User: An exposed phenylalanine sits among the lysines and tyrosines of a site on a bacterial YwqK family antitoxin. How does my 65-residue minibinder meet it?

Target: MYCFTLIYLLVINIIFGQDEVQINNLIIKDDIYYQPLDTKPYTGRIIDINNDGNIILETNCNRGEINGPWIAWYDNGEKKYEGHYKNGYKDGLWKGWHDSGKLWKEGFYFYDKKEGTWIYWYLNGNKQELKTYRNGKLNGPIKKWYSNGQQKMEGFYKEISEYGISSKYGKWVFYLNKSGTARISKYYASN

Starting binder: MEILVDNADLDKMSREELAVLFGGLVFIVKGDEKKSDKAYDFVMNDPDAREKAIKEIRKLLKKLD

Backbone model:
């Protein structure tokens, strides 16, 4: 009676079971993940577990490269990071949270490089920074706020193309917190 | 009030203009909101502040370049 049920359950687990490996049991060789003593790159689920037995990381690997959803948690169970990898690189929308569960940052990656608008928040939920990136470098508007929600600064970065160096460009304005109406400005330009 | 750093003429600035400029430069260079407020308050409230503030402003302006 139990023998037939166990064989059936084993067959079901073999056919429909999910391969998963804790990340600390994987080795990395030339940026490719392997199981120990395995000559084939790893394909399957990857997890990390804290000392309390709770999953704190979940993602997937395809032929040794992280690929697909990527989710991390704090020990307290709140989400920490969420996004996607594509062929070993961060790709698309990424979000991070404070351990309180409030949003900390979000923006886009392309090939592990920040791309487009990135927004950061204070722990109190107010916006902290807005930064614009191209190919991982500051390029475009930048804004910052005080934790009370008042504007702190605004400016613009211009990428010097072939060298990938970002420099301040145009009018930069800095707002003093004390008066709320007082500010200083400076221009940055070739002329 | 807005102080354009590029055109600041320290010898002609009012007490309030110097306070805004000094506080703003401390904010830009040091990134410290509390020190910026203290710099502003120093100029506004200390009768001997002007010469000391102008001296520090000149140092801070060099750091912006």
């Amino acid at each position: 009676m139990y023998c037939f049920t166990l064989i059936y359950l084993l067959v079901i687990n073999i056919i429909f079971g999910q391969d998963e490996v804790q990340i600390n049991n994987l080795i990395i060789k030339d940026d490719i993940y392997y199981q120990p003593l395995d000559t084939k790159p790893y394909t399957g689920r990857i997890i990390d577990i804290n000392n309390d037995g709770n999953i704190i990381l979940e993602t997937n690997c395809n032929r040794g490269e992280i690929n697909g959803p990527w989710i991390a948690w704090y020990d307290n169970g709140e989400k920490k990071y969420e996004g996607h990898y594509k062929n070993g690189y961060k790709d698309g929308l990424w979000k991070g949270w404070h351990d309180s569960g409030k949003l900390w940052k979000e923006g886009f990656y392309f090939y592990d490089k920040k791309e487009g608008t990135w927004i950061y928040w204070y722990l109190n939920g107010n916006k902290q920074e807005l930064k614009t990136y191209r190919n991982g470098k500051l390029n475009g508007p930048i804004k910052k706020w005080y934790s009370n929600g008042q504007q702190k600064m605004e400016g613009f970065y211009k990428e010097i193309s072939e060298y990938g160096i970002s420099s301040k460009y145009g009018k930069w304005v800095f707002y003093l917190n004390k008066s709320g109406t007082a500010r200083i400005s400076k221009y940055y330009a070739s002329n | 009030m807005e102080i354009l750093v590029d055109n600041a003429d320290l010898d002609k600035m009012s007490r309030e203009e110097l306070a805004v400029l000094f506080g703003g430069l401390v904010f830009i260079v040091k990134g410290d909101e509390k020190k910026s407020d203290k710099a502003y308050d120093f100029v506004m409230n200390d009768p001997d502040a002007r010469e000391k503030a102008i001296k520090e402003i000149r140092k801070l302006l060099k750091k912006l370049d």

Expert: That is target Phe174, and binder Phe27 and Ile28 rest against it. Nearby, the binder's opening strand pairs with the target strand running from Arg183 to Tyr187. Every structure and binding effect discussed here is computed, not measured in a laboratory.

User: Does E2D with I3V help or hurt?

Expert: It hurts badly, by prediction. In the starting binder, Glu2 forms salt bridges with target Lys171 and Arg183, while the Ile3 backbone hydrogen-bonds to target Arg183 and Ser185. Each substitution removes just one carbon, yet the mutant has no reliable placement. The shorter acid may struggle to reach its partners.

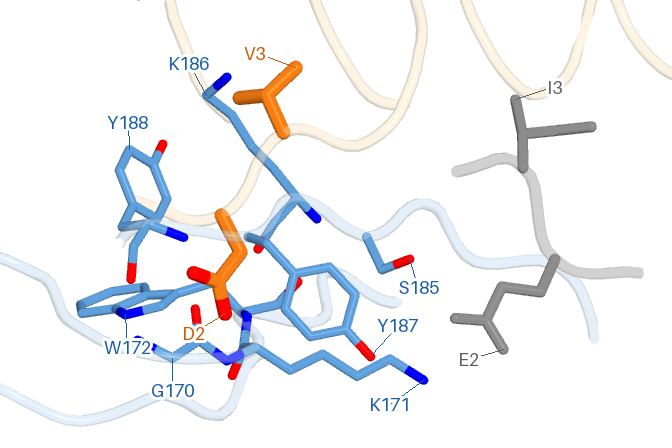
E2D and I3V overlaid on the earlier pose, with old side chains gray, new ones orange and target residues, including Lys171 and Ser185, blue. Only one of the repeated predictions is pictured each time, with dashes for its possible hydrogen bonds; only those that persist from model to model count as bonds in the text.

User: After E2K and V20T, how well does this binder bind?

Expert: Far less well, the prediction says, and no convincing complex emerges. E2K brings a positive charge toward target Lys171 and Arg183. V20T adds a hydroxyl where binder Val20 touches target Leu176 and Ala182. Either repulsion or a poorer nonpolar fit could be responsible.

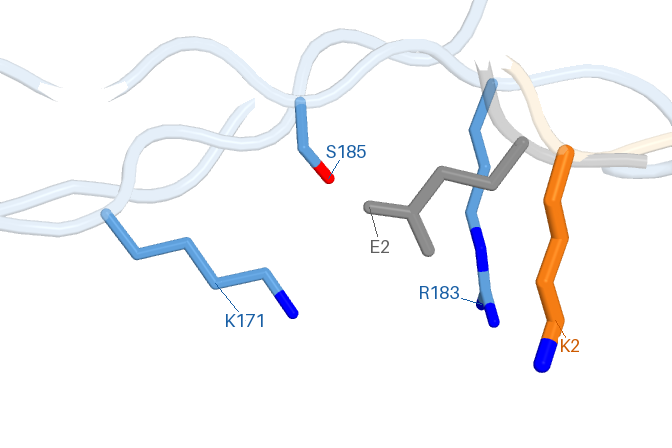
E2K with target Lys171, Arg183 and Ser185.

User: Is the I3T, L64E mutant a weaker or stronger partner for the target?

Expert: Much weaker, it appears from the model, which cannot place it confidently. Threonine makes the pairing strand more polar, and glutamate replaces binder Leu64, which lies against target Lys186. An acid near that lysine looks attractive, but no salt bridge can be established here.

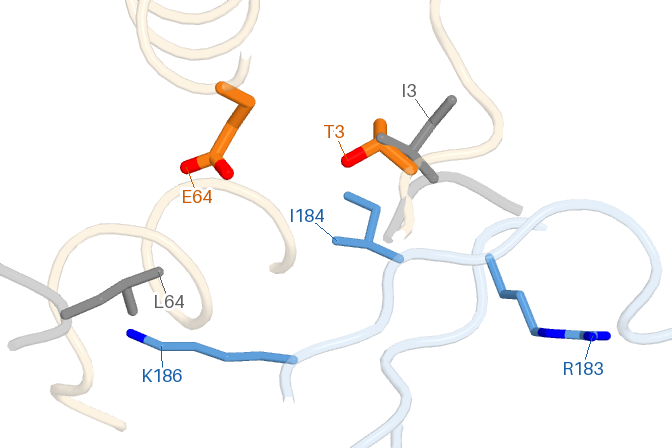
I3T and L64E with target Arg183, Ile184 and Lys186.

User: Would you expect L21M, L25F, I28M and E33K to loosen the binder's hold?

Expert: Yes, the predicted hold loosens greatly, leaving the pose uncertain. Originally, binder Leu25 and Ile28 cover target Ile184, which binder Leu21 only grazes, and binder Glu33 hydrogen-bonds to target Asn177. Reshaping that nonpolar cluster may spoil its fit, though the charge reversal could also matter.

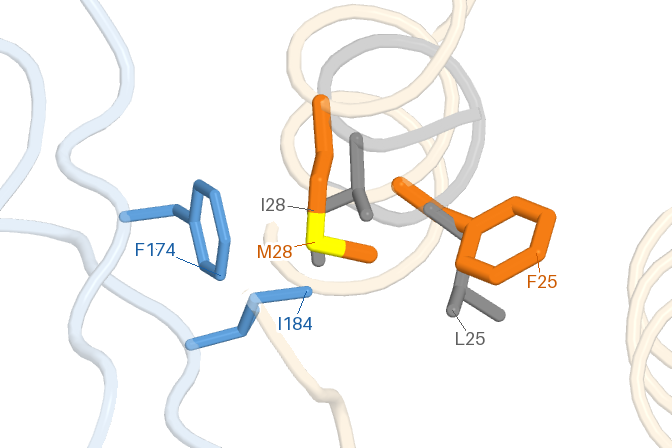
I28M and L25F superimposed on the earlier pose, beside target Phe174 and Ile184.

User: Do I3S and F27Q help or hurt?

Expert: They hurt predicted binding, and the mutant lacks a dependable pose. Serine strips most of the side chain from binder Ile3. Glutamine removes the ring that meets target Tyr146, Lys152 and Phe174. Both give up nonpolar surface, a plausible cause.

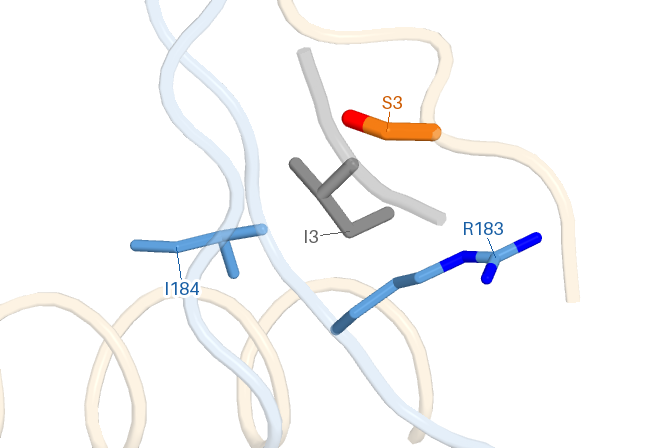
I3S laid over the earlier pose, near target Arg183 and Ile184.

User: How well does it bind after I3E and L21K?

Expert: Probably far less well, with no trustworthy modelled arrangement. Two nonpolar binder residues near target Ile184 become charged. Charges are costly to shield from water, which may disfavor either the interface or the binder's own fold.

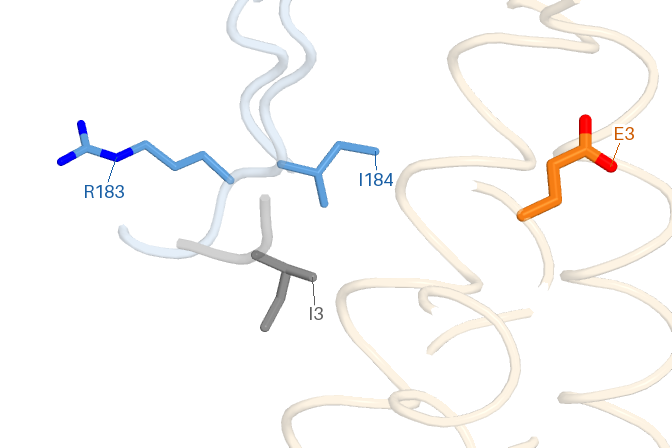
I3E on the earlier pose, with target Arg183 and Ile184.

User: Is a mutant with L4Y, V20Y, F27L and L64A a weaker or stronger partner?

Expert: Far weaker, as computed, and its position is unresolved. Tyrosines replace binder Leu4, which lies on target Ser185 and Tyr187, and binder Val20, next to target Leu176. The other substitutions shrink side chains facing target Phe174 and Lys186. Crowding and lost packing are both possible, but no single substitution can be blamed.

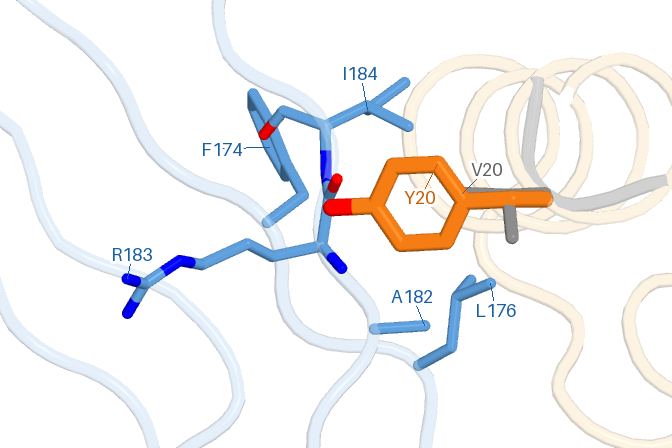
V20Y set onto the earlier pose, among target Leu176, Ala182 and Arg183.

User: Would M1F with D6V loosen the hold?

Expert: Yes, sharply, in a prediction that settles on no clear pose. Binder Met1 bonds to the target through its backbone, as phenylalanine could in principle. Valine, however, cannot reproduce the salt bridge from binder Asp6 to target Lys186, which may contribute to the loss.

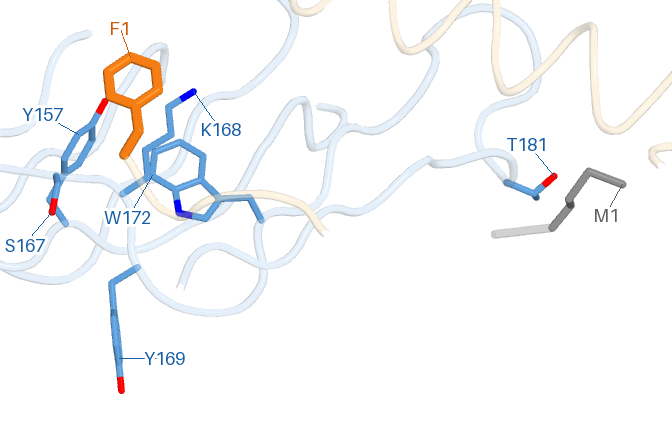
M1F overlaid on the earlier pose, with target Tyr169, Trp172 and Thr181.

User: Does F27L with E33Y help or hurt?

Expert: It helps predicted binding, making this the best design so far. Binder Leu27 touches target Leu176 in place of the old ring's partners. Binder Tyr33 gives up the hydrogen bond to target Asn177 but lies against Tyr146 and Lys152, perhaps taking over part of that ring's job. Binder Val5 also gains contact with target Lys186. Both substitutions carry forward.

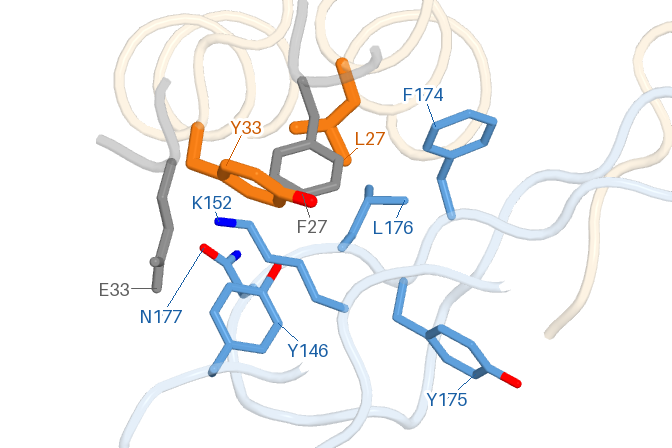
F27L and E33Y with target Tyr146, Lys152, Phe174 and Leu176.

User: After adding E2W and L4A, how well does it bind?

Expert: Probably less well than the best design so far, and the modelled pose shifts. Binder Trp2 spreads over target Val173, Arg183 and Ser185 but forfeits the salt bridges, while Ala4 loses target Tyr187 and only brushes Ser185. Binder Val20, Leu25 and Leu27 lose contacts too, and gains elsewhere apparently fail to compensate.

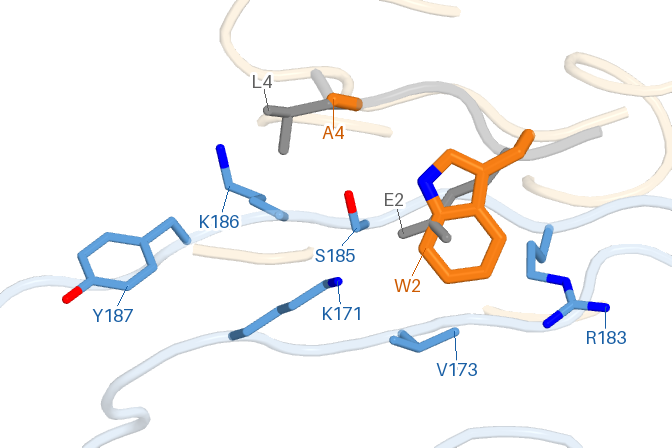
E2W and L4A with target Lys171, Val173, Arg183 and Tyr187.

User: Is the M1L, I3F mutant a weaker or stronger partner?

Expert: Much weaker by prediction, with no credible docked position. Both original residues bond to the target through their backbones, so those contacts do not explain the loss. Possibly the ring fits poorly where binder Ile3 sits.

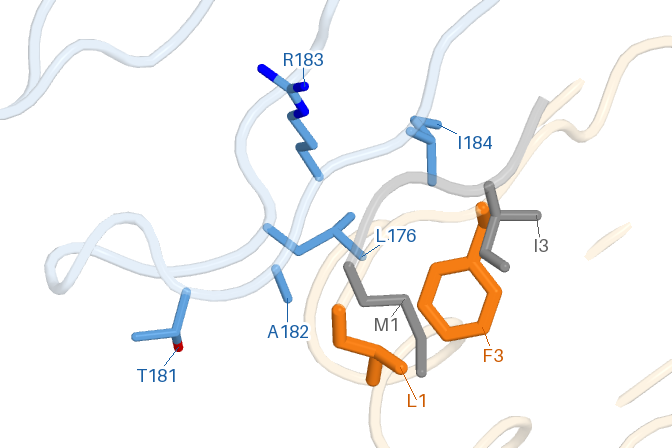
I3F and M1L with target Ala182, Arg183 and Ile184.

User: Would you expect D6E and Y33K to loosen the hold?

Expert: No, the predicted hold is about unchanged, and neither is kept. Binder Glu6 preserves the salt bridge to target Lys186 and the hydrogen bond to the Tyr187 backbone. Binder Lys33 stays on target Tyr146, leaves Lys152 and bonds to the Leu176 backbone, perhaps offsetting packing lost by binder Val20 and Leu27.

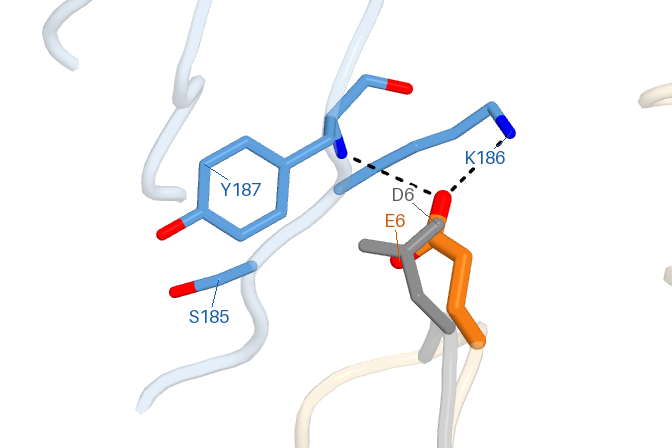
D6E with target Ser185, Lys186 and Tyr187.

User: Do L4N, I28L, Y33D and K38E help or hurt?

Expert: They help, according to the model. Binder Asp33 keeps contact with target Tyr146 and forms a salt bridge with Lys152. Binder Leu28 retains target Phe174 and Ile184 while also reaching Lys186. Binder Asn4 still touches target Tyr187, Glu38 has no lasting target contact, and Leu27 leaves target Leu176. The new charge pair and wider packing are plausible reasons, though neither is isolated. All four substitutions enter the best design so far.

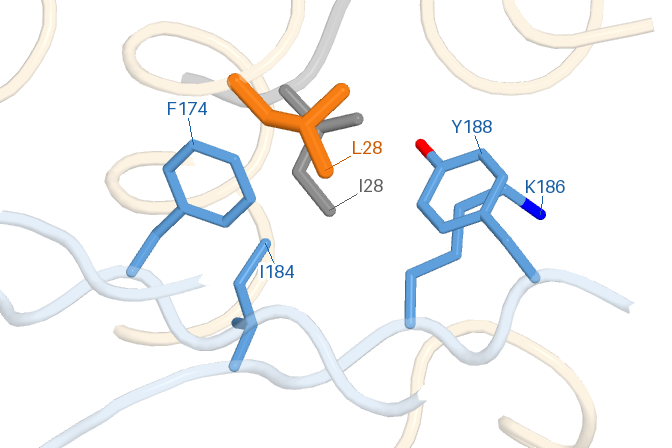
I28L with target Phe174, Ile184 and Lys186.

User: After L27F and D37P, how well does it bind?

Expert: Less well, the prediction suggests. In the best design so far, binder Leu27 sits on target Phe174, and binder Asp37 against target Lys178. The restored phenylalanine meets target Tyr146 and Lys178 instead, while proline makes no steady contact. Proline may also disturb the second helix, so the ring is not necessarily at fault.

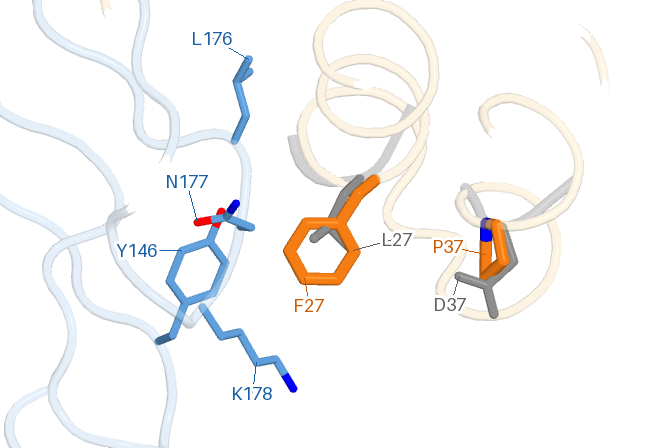
L27F and D37P near target Tyr146 and Lys178, with the old binder laid onto the new pose.

User: Is the L10P, A39V mutant a weaker or stronger partner?

Expert: Stronger, it appears from the prediction, and both substitutions stay. Neither position consistently touches the target before or after, although binder Asp41 gains packing against target Lys178. Direct contacts explain little here. Proline may stiffen its loop, or valine may adjust packing within the binder.

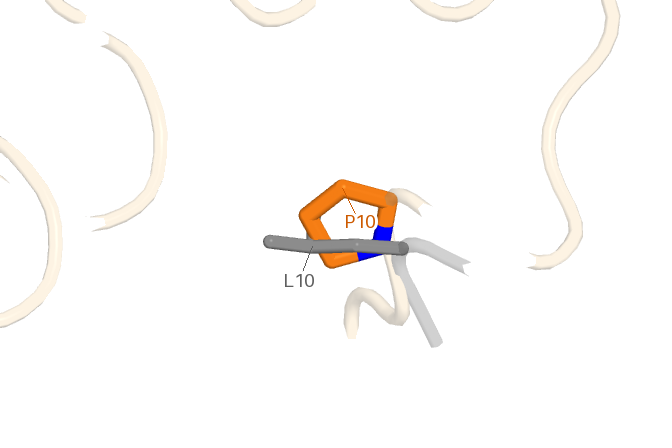
L10P, with no target residue close enough to draw.

User: Which design comes out best overall?

Expert: That one, predicted to bind far better than the start. It carries L4N, L10P, F27L, I28L, E33D, K38E and A39V.

Final binder: MEINVDNADPDKMSREELAVLFGGLVLLVKGDDKKSDEVYDFVMNDPDAREKAIKEIRKLLKKLD

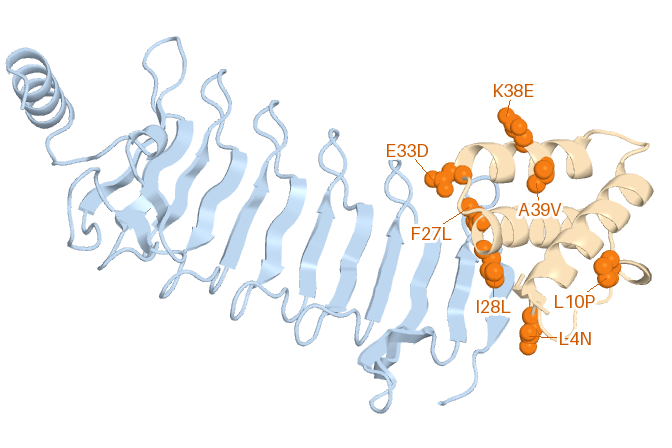
The final complex, with the target pale blue, the binder pale orange and side chains that differ from the start as orange spheres.

User: What does this target want from a binder?

Expert: The predictions favor a strand that pairs with target Arg183 and Ser185 through the backbones of binder Ile3 and Val5. Beside it, they favor aliphatic side chains at binder positions 20, 25, 27 and 28, covering target Phe174, Leu176 and Ile184, with binder Leu64 against target Lys186.

Around that patch, they favor acids facing the target's positive charges: binder Glu2 for Lys171 and Arg183, Asp6 for Lys186, Asp33 for Lys152 and Asp41 for Lys178. Position 6 appears to accept glutamate, and position 33 accommodates several chemistries.

They disfavor every mutant that replaces binder Glu2, Ile3 or Val20, and the one with proline in the second helix. Because substitutions always come in groups, these preferences are inferences about individual positions.